The target was MazF from Sphingomonadales, an mRNA interferase, or RNA-cleaving toxin. Its binding site was a largely hydrophobic surface assembled from strands, loops and the helix at the end of the chain. The binder was a nanobody of 121 residues.

Target sequence: MPFPFVERPRLRPRPVLLVTDALPGTDDVAWALMITTAENAGWPDDVSLIERHREFGLPVPCVIRTAKIATVQVSDVPHIGRLSDDLLDAVRVKLQRLLSL

Starting nanobody: QVQLVESGGGLVQAGGSLRLSCTASGYGFLILAEAWYRQAPGKERELVAAIFGFGTLKYADSVKGRFTISRDNTKNTVSLQMDSLKPEDTAVYYCNAKTLDLRTQEIQEFWGQGTQVTVSS

Predicted structure:
């Protein structure tokens, strides 16, 4: 189930994009990407959700910051929405570049 | 600390097959991607195949259709199945991993010691 948007359940909850399912051999940890509001956009490899954010269950215009890797312990996190195939492809290309592959 | 241990190299006749394996050991990291590189004498090291944590596969043009990369997440093992081998595939093959250190959040890179593949005509 690749690339869902999930809600991080802390005092200041913030959506992230899961890039993997929980990986085996970890404490249910998954690779995620940070999401930031449109006001903070402008990093070279941001993937824009500014006009399509509602399509994915996101309440405000935002971008996927592919350069900011996060980890999420995947247990009982709220599922918000799912990235479209065209944006998924864009994210995958940028992640390959991030890893010099 | 992550250690990569390769196996499966050797001598094979042209047209034959070999399967390379690489097992990662250690703790406190998340594997973001794994790859096989190769280096023949007098040549630069080149990417052969890669597999990303998100499932995407990548192959050098010279090996497409002949080599298959796969991963067994339960054993932290990545494999390279090499079919229809040619003398041009002769090289030292290196396992490579790109990891996220869970304590420092730094991307790190690790290499195996290499395993020789020799394809005779």
């Amino acid at each position: 189930m690749p690339f869902p948007f999930v809600e991080r359940p802390r005092l200041r909850p913030r959506p992230v994009l899961l890039v993997t399912d929980a990986l085996p051999g970890t404490d249910d940890v998954a690779w995620a990407l940070m999401i930031t509001t449109a006001e903070n956009a402008g990093w070279p490899d941001d993937v824009s959700l500014i006009e399509r954010h509602r399509e994915f269950g996101l309440p405000v215009p935002c971008v996927i910051r592919t350069a900011k890797i996060a980890t999420v312990q995947v247990s009982d996190v709220p599922h918000i929405g799912r990235l479209s195939d065209d944006l998924l492809d864009a994210v995958r290309v940028k992640l390959q570049r991030l890893l010099s592959l | 600390q992550v250690q990569l241990v390769e196996s499966g190299g050797g001598l094979v006749q042209a047209g034959g097959s070999l399967r390379l394996s690489c097992t990662a050991s250690g703790y406190g990291f998340l594997i973001l991607a794994e790859a096989w590189y190769r280096q023949a004498p007098g040549k630069e090291r080149e990417l052969v195949a890669a597999i990303f944590g998100f499932g995407t596969l990548k192959y050098a043009d010279s090996v497409k259709g002949r080599f298959t990369i796969s991963r067994d997440n339960t054993k932290n093992t990545v494999s390279l199945q090499m079919d229809s081998l040619k003398p041009e595939d002769t090289a030292v093959y290196y396992c490579n991993a790109k990891t996220l250190d869970l304590r420092t959040q730094e991307i790190q890179e690790f290499w195996g010691q290499g395993t020789q593949v020799t394809v005779s005509s």

Residues are numbered sequentially along each chain, not by an antibody scheme. Initially, the binder's CDR1 loop lay against target L23, W31 and L99, CDR2 stretched from target W31 to the terminal L101, and CDR3 covered target I69 and the end of the helix. All structures and changes in binding were computed, not measured. Each mutant was compared with the template, the best design up to that point.

## Mutant 1: A33W/T56E

If tested, A33W/T56E was expected to fall far behind the starting template. Binder A33 had only grazed target L99 and L101, as T56 had target R92 and Q96. The mutant could not be placed reliably. Tryptophan may have been too large for the alanine's space, though its effect was not separated from the glutamate's.

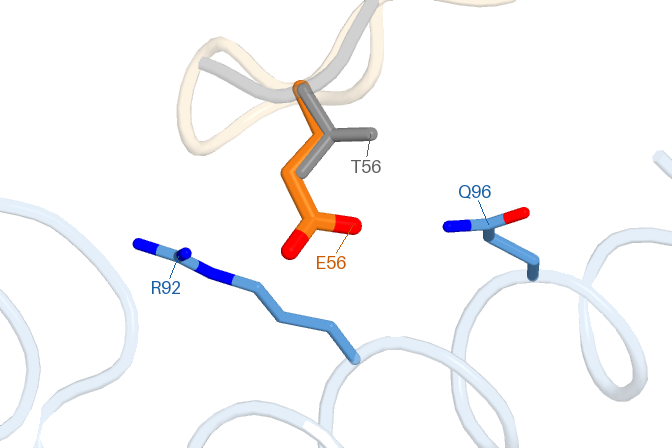
T56E laid onto the template's pose near target R92 and Q96, with the old side chain gray, the new one orange and target residues blue. Throughout, dashed lines are the polar contacts of just the one model drawn; the discussion ignores those that don't recur across predictions.

## Mutant 2: L32P/G53F

Predicted binding after L32P/G53F was much weaker. Binder L32 had rested on target W31 and L99, while G53 skimmed target T20 and W31. No dependable complex emerged. Proline could have distorted CDR1, and phenylalanine could have crowded CDR2.

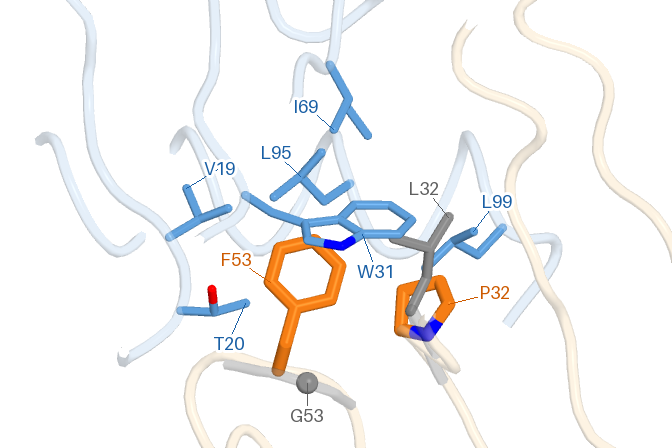
L32P and G53F with target T20, W31 and L99.

## Mutant 3: L30I/T56D

Once L30I/T56D was introduced, the modelled interaction strengthened. Binder I30 kept the leucine's contacts with target L23 and W31 and added target T71. In CDR2, D56 turned a marginal contact into a hydrogen bond with target Q96, which binder F54 now also touched. Either the reshaped hydrophobic side chain or the new bond could have helped, and the pair entered the template.

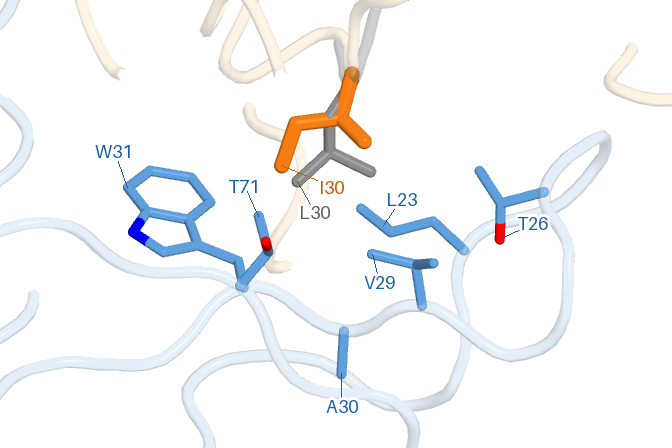
L30I among target L23, W31 and T71.

## Mutant 4: I30K/D56T

I30K/D56T left the nanobody a far weaker predicted binder. K30 touched target L23 and V29 and hydrogen-bonded to the latter's backbone, but lost target W31 and T71. T56 gave up the bond to target Q96, and binder L47 parted from target L101. The new backbone bond apparently could not repay these losses.

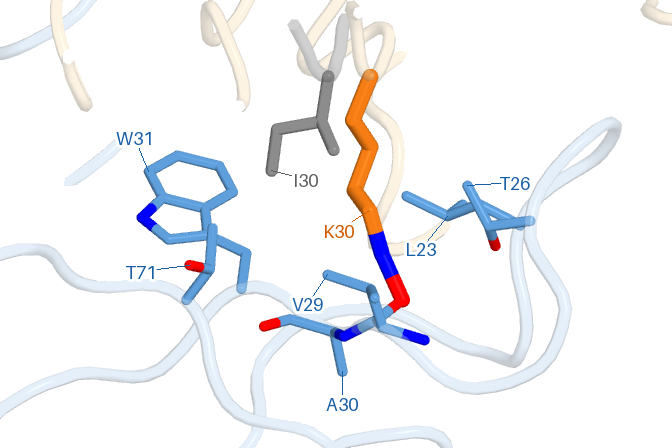
I30K beside target L23, V29, W31 and T71.

## Mutant 5: G53V/F54Y

In a test, G53V/F54Y would be expected to trail the template. Binder V53 settled against target T20 and W31. Y54 retained target V19, W31 and L95 and gained F3, but lost R92 and Q96. Binder D56 also traded its bond to target Q96 for contact with R92, suggesting that added bulk in CDR2 disturbed a neighbouring polar interaction.

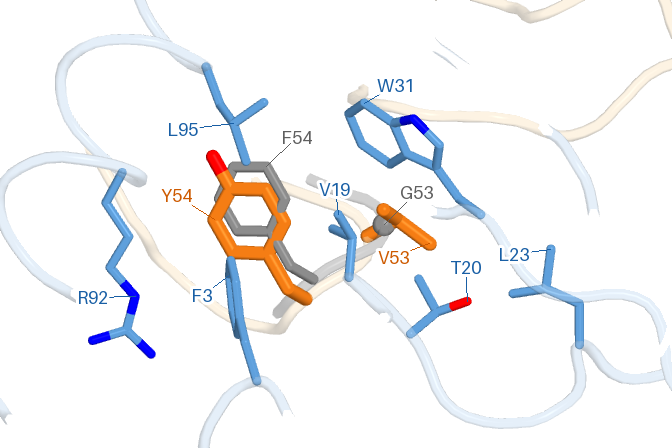
G53V and F54Y with target F3, T20, W31 and R92.

## Mutant 6: I30W/A50T

Binding after I30W/A50T was computed to be far weaker. Binder I30 had fitted among target L23, W31 and T71, and A50 against target L101. The mutant's position was uncertain, but both replacements were larger and may have overfilled these spaces.

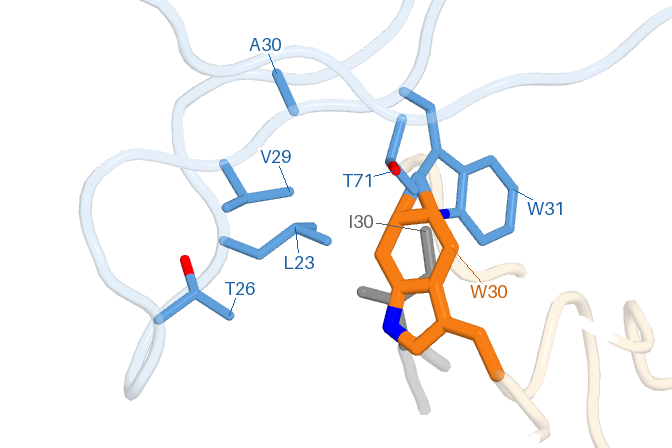
I30W near target L23, W31 and T71.

## Mutant 7: A50I/G53N

With A50I/G53N in place, the predicted interaction weakened sharply. Binder A50 had met target L101 with just a methyl group, and G53 had brushed target T20, L23 and W31. Without a trustworthy structure, crowding at either CDR2 position remained a conjecture.

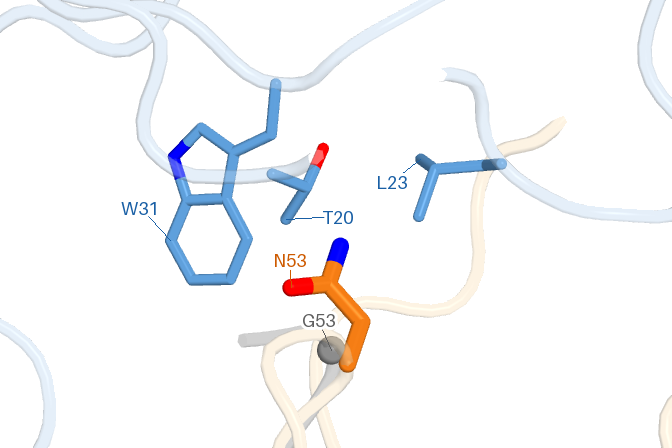
G53N laid onto the template's pose beside target T20, L23 and W31.

## Mutant 8: F54M/K58P

F54M/K58P made for a much poorer binder in the calculations. Binder F54 had spanned target V19, W31, R92, L95 and Q96, while K58 lay against target L101 and hydrogen-bonded to its backbone. No clear binding mode was found. Methionine lacked the flat aromatic face and proline could donate no hydrogen bond, so either might have been costly.

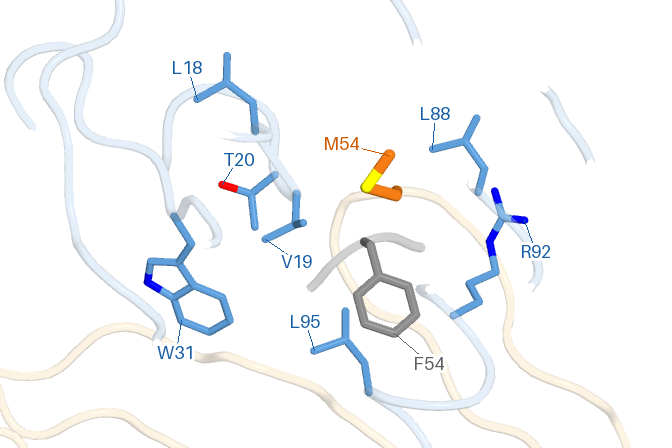
F54M among target V19, W31, R92 and L95.

## Mutant 9: I30Q/L100T

If assayed, I30Q/L100T was expected to finish far behind the template. Binder I30 had covered target L23, W31 and T71, and binder L100 had covered target I69. The new contacts could not be assigned, but polar side chains probably suited these mostly nonpolar patches poorly.

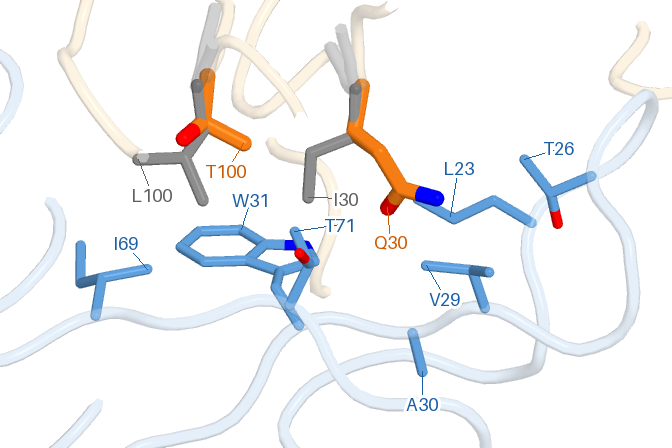
I30Q and L100T with target L23, W31, I69 and T71.

## Mutant 10: F54H/D56Y

Modelled binding after F54H/D56Y was much weaker. Binder F54 had bridged target W31 and the helix, where D56 bonded to target Q96. The mutant's orientation was unresolved. A more polar ring at 54, or a bulky one replacing the short carboxylate at 56, could have undone this arrangement.

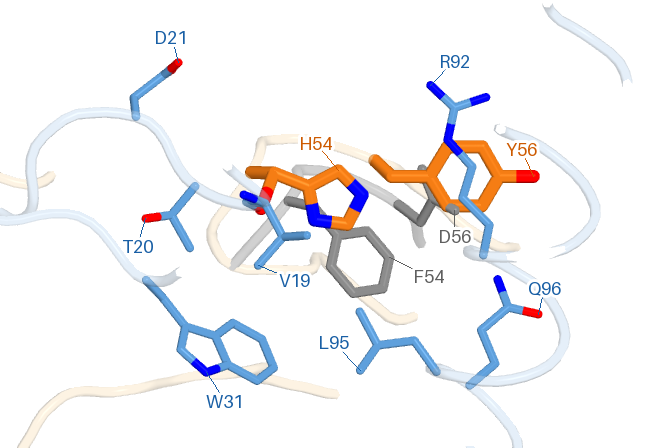
F54H and D56Y near target W31, R92, L95 and Q96.

## Mutant 11: L100F/D101P

Once L100F/D101P was introduced, the computed interaction grew stronger. Binder F100 kept target I69 and extended to T71, consistent with a broader side chain covering more of the strand. Binder residue 101 made no steady contact before or after, so any benefit from proline was presumably indirect, perhaps through stiffening CDR3. Although binder F54 lost target V19 and binder I107 lost target L99, this mutant became the template.

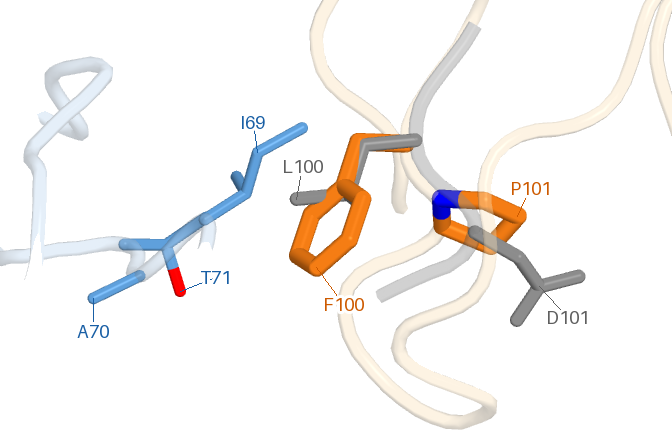
L100F and D101P with target I69, A70 and T71.

## Mutant 12: L32K/F52Y

L32K/F52Y left a binder predicted to be far weaker. Binder L32 had contacted target W31 and L99, and F52 had contacted target Q96, L99 and L101. No reliable arrangement replaced these contacts. Burying a charge at 32 was a plausible penalty, though the added hydroxyl at 52 could also have mattered.

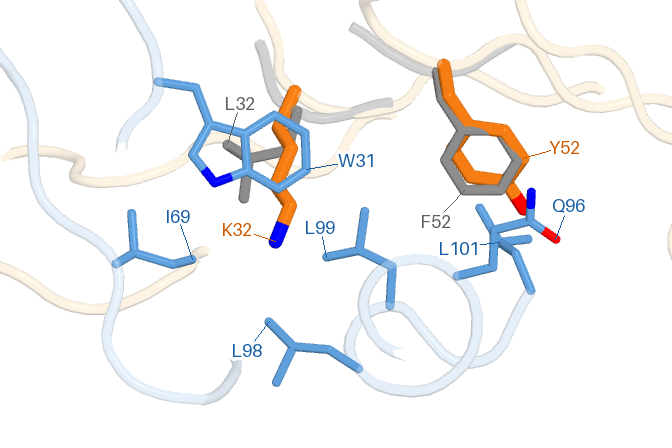
L32K and F52Y laid onto the template's pose near target W31, Q96, L99 and L101.

## Mutant 13: F52L/D56T

Put to a test, F52L/D56T would be expected to come out behind the template. Binder L52 still reached target Q96, L99 and L101, and binder K98 gained contact with the last. T56, however, lost both the hydrogen bond to target Q96 and a salt bridge that D56 made with target R92 in this template. That pointed to the missing carboxylate, without excluding a cost from the smaller residue at 52.

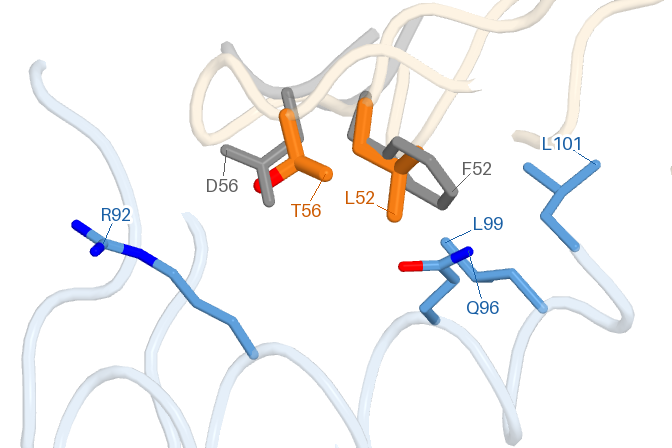
F52L and D56T beside target R92, Q96, L99 and L101.

## Mutant 14: G53S/L102Y

Predicted binding after G53S/L102Y was stronger. Binder S53, like the glycine, only skimmed target T20, L23 and W31, and Y102 met the same target V29 and T71 as the leucine. These contacts did not explain the gain, although elsewhere binder K98 picked up target L101 and binder I107 recovered target L99. Both mutations were carried into the template.

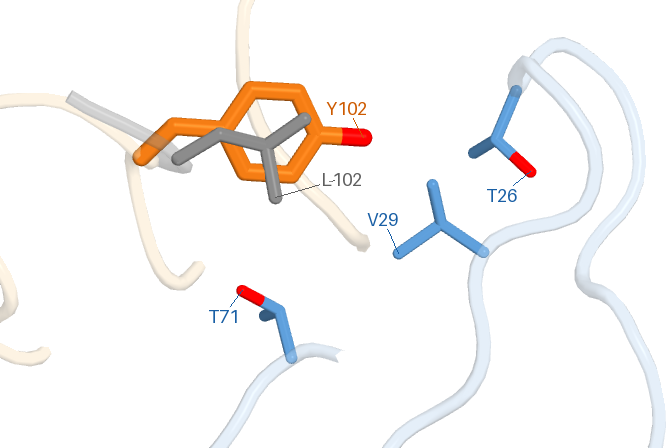
L102Y with target T26, V29 and T71.

## Mutant 15: L32D/D56H

On introduction of L32D/D56H, the modelled interaction weakened greatly. Binder L32 had lain against target W31 and L99, and D56 had bonded to target Q96. The mutant had no well-defined placement. Stripping water from a carboxylate at 32 was probably unfavourable, and histidine may not have preserved the bond at 56.

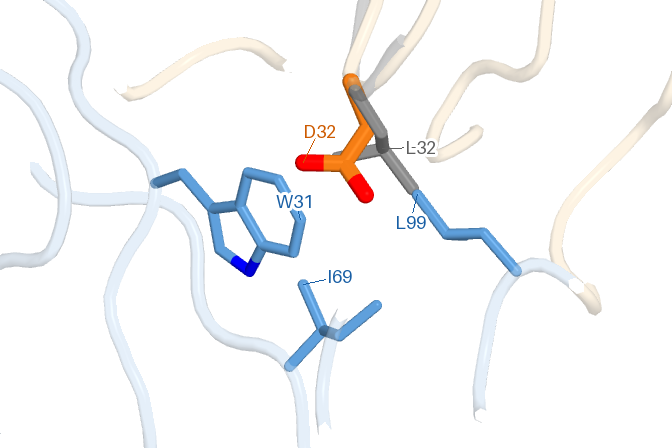
L32D laid onto the template's pose among target W31, I69 and L99.

## Mutant 16: F52L/F100R

F52L/F100R left the nanobody a much weaker binder by prediction. It removed the rings facing target Q96, L99 and L101 from CDR2 and target I69 and T71 from CDR3, and no convincing complex resulted. Since L52 had kept its contacts in mutant 13, the charged arginine was the likelier cause, though it was never tried alone.

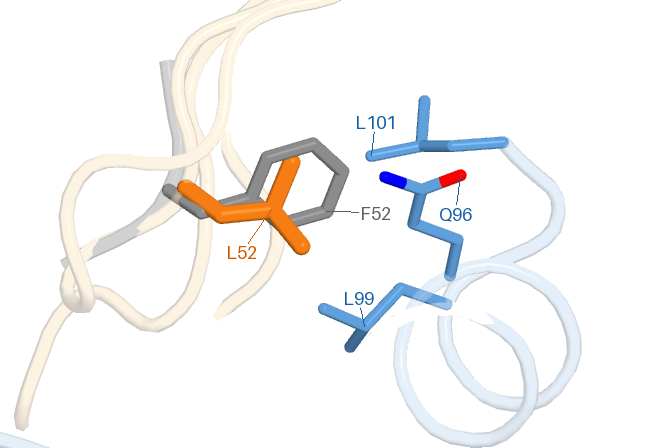
F52L beside target Q96, L99 and L101.

## The resulting interface

The best design was mutant 14, which carried L30I/G53S/T56D/L100F/D101P/L102Y. Its interface was modelled with confidence, and it was predicted to bind far better than the starting nanobody.

Final nanobody: QVQLVESGGGLVQAGGSLRLSCTASGYGFIILAEAWYRQAPGKERELVAAIFSFGDLKYADSVKGRFTISRDNTKNTVSLQMDSLKPEDTAVYYCNAKTFPYRTQEIQEFWGQGTQVTVSS

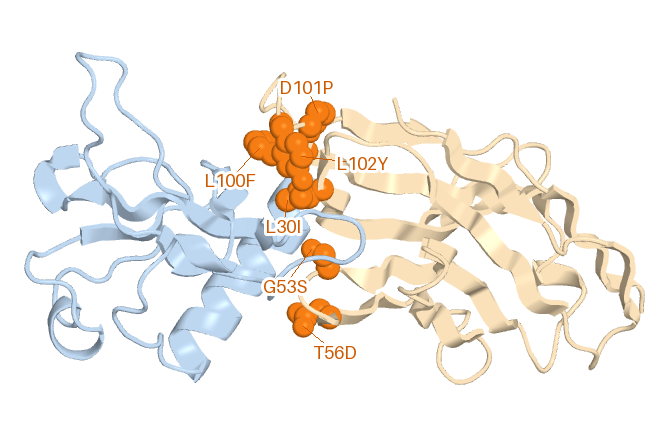
The whole final complex, with the target pale blue, the binder pale orange and side chains that differ from the start as orange spheres.

The predictions favoured a hydrophobic binder surface with a few polar anchors. Aliphatic I30 and L32 and aromatic F54 gathered around target W31, while binder L47, the small A50 and aromatic F52 met target L101. In CDR3, the rings of F100 and Y102, together with I107, covered target V29, I69, T71 and the end of the helix. The anchors were a short acid, binder D56, at target Q96, and binder K58 at the backbone of target L101.

Because mutations came in pairs, preferences at single positions remained inferences. The predictions favoured keeping binder positions 33, 50 and 53 small and retaining phenylalanine at 52 and 54. They disfavoured mutants with charged or polar residues at 30, 32 or 100, tryptophan at 30, proline at 32 or 58, or the loss of aspartate at 56.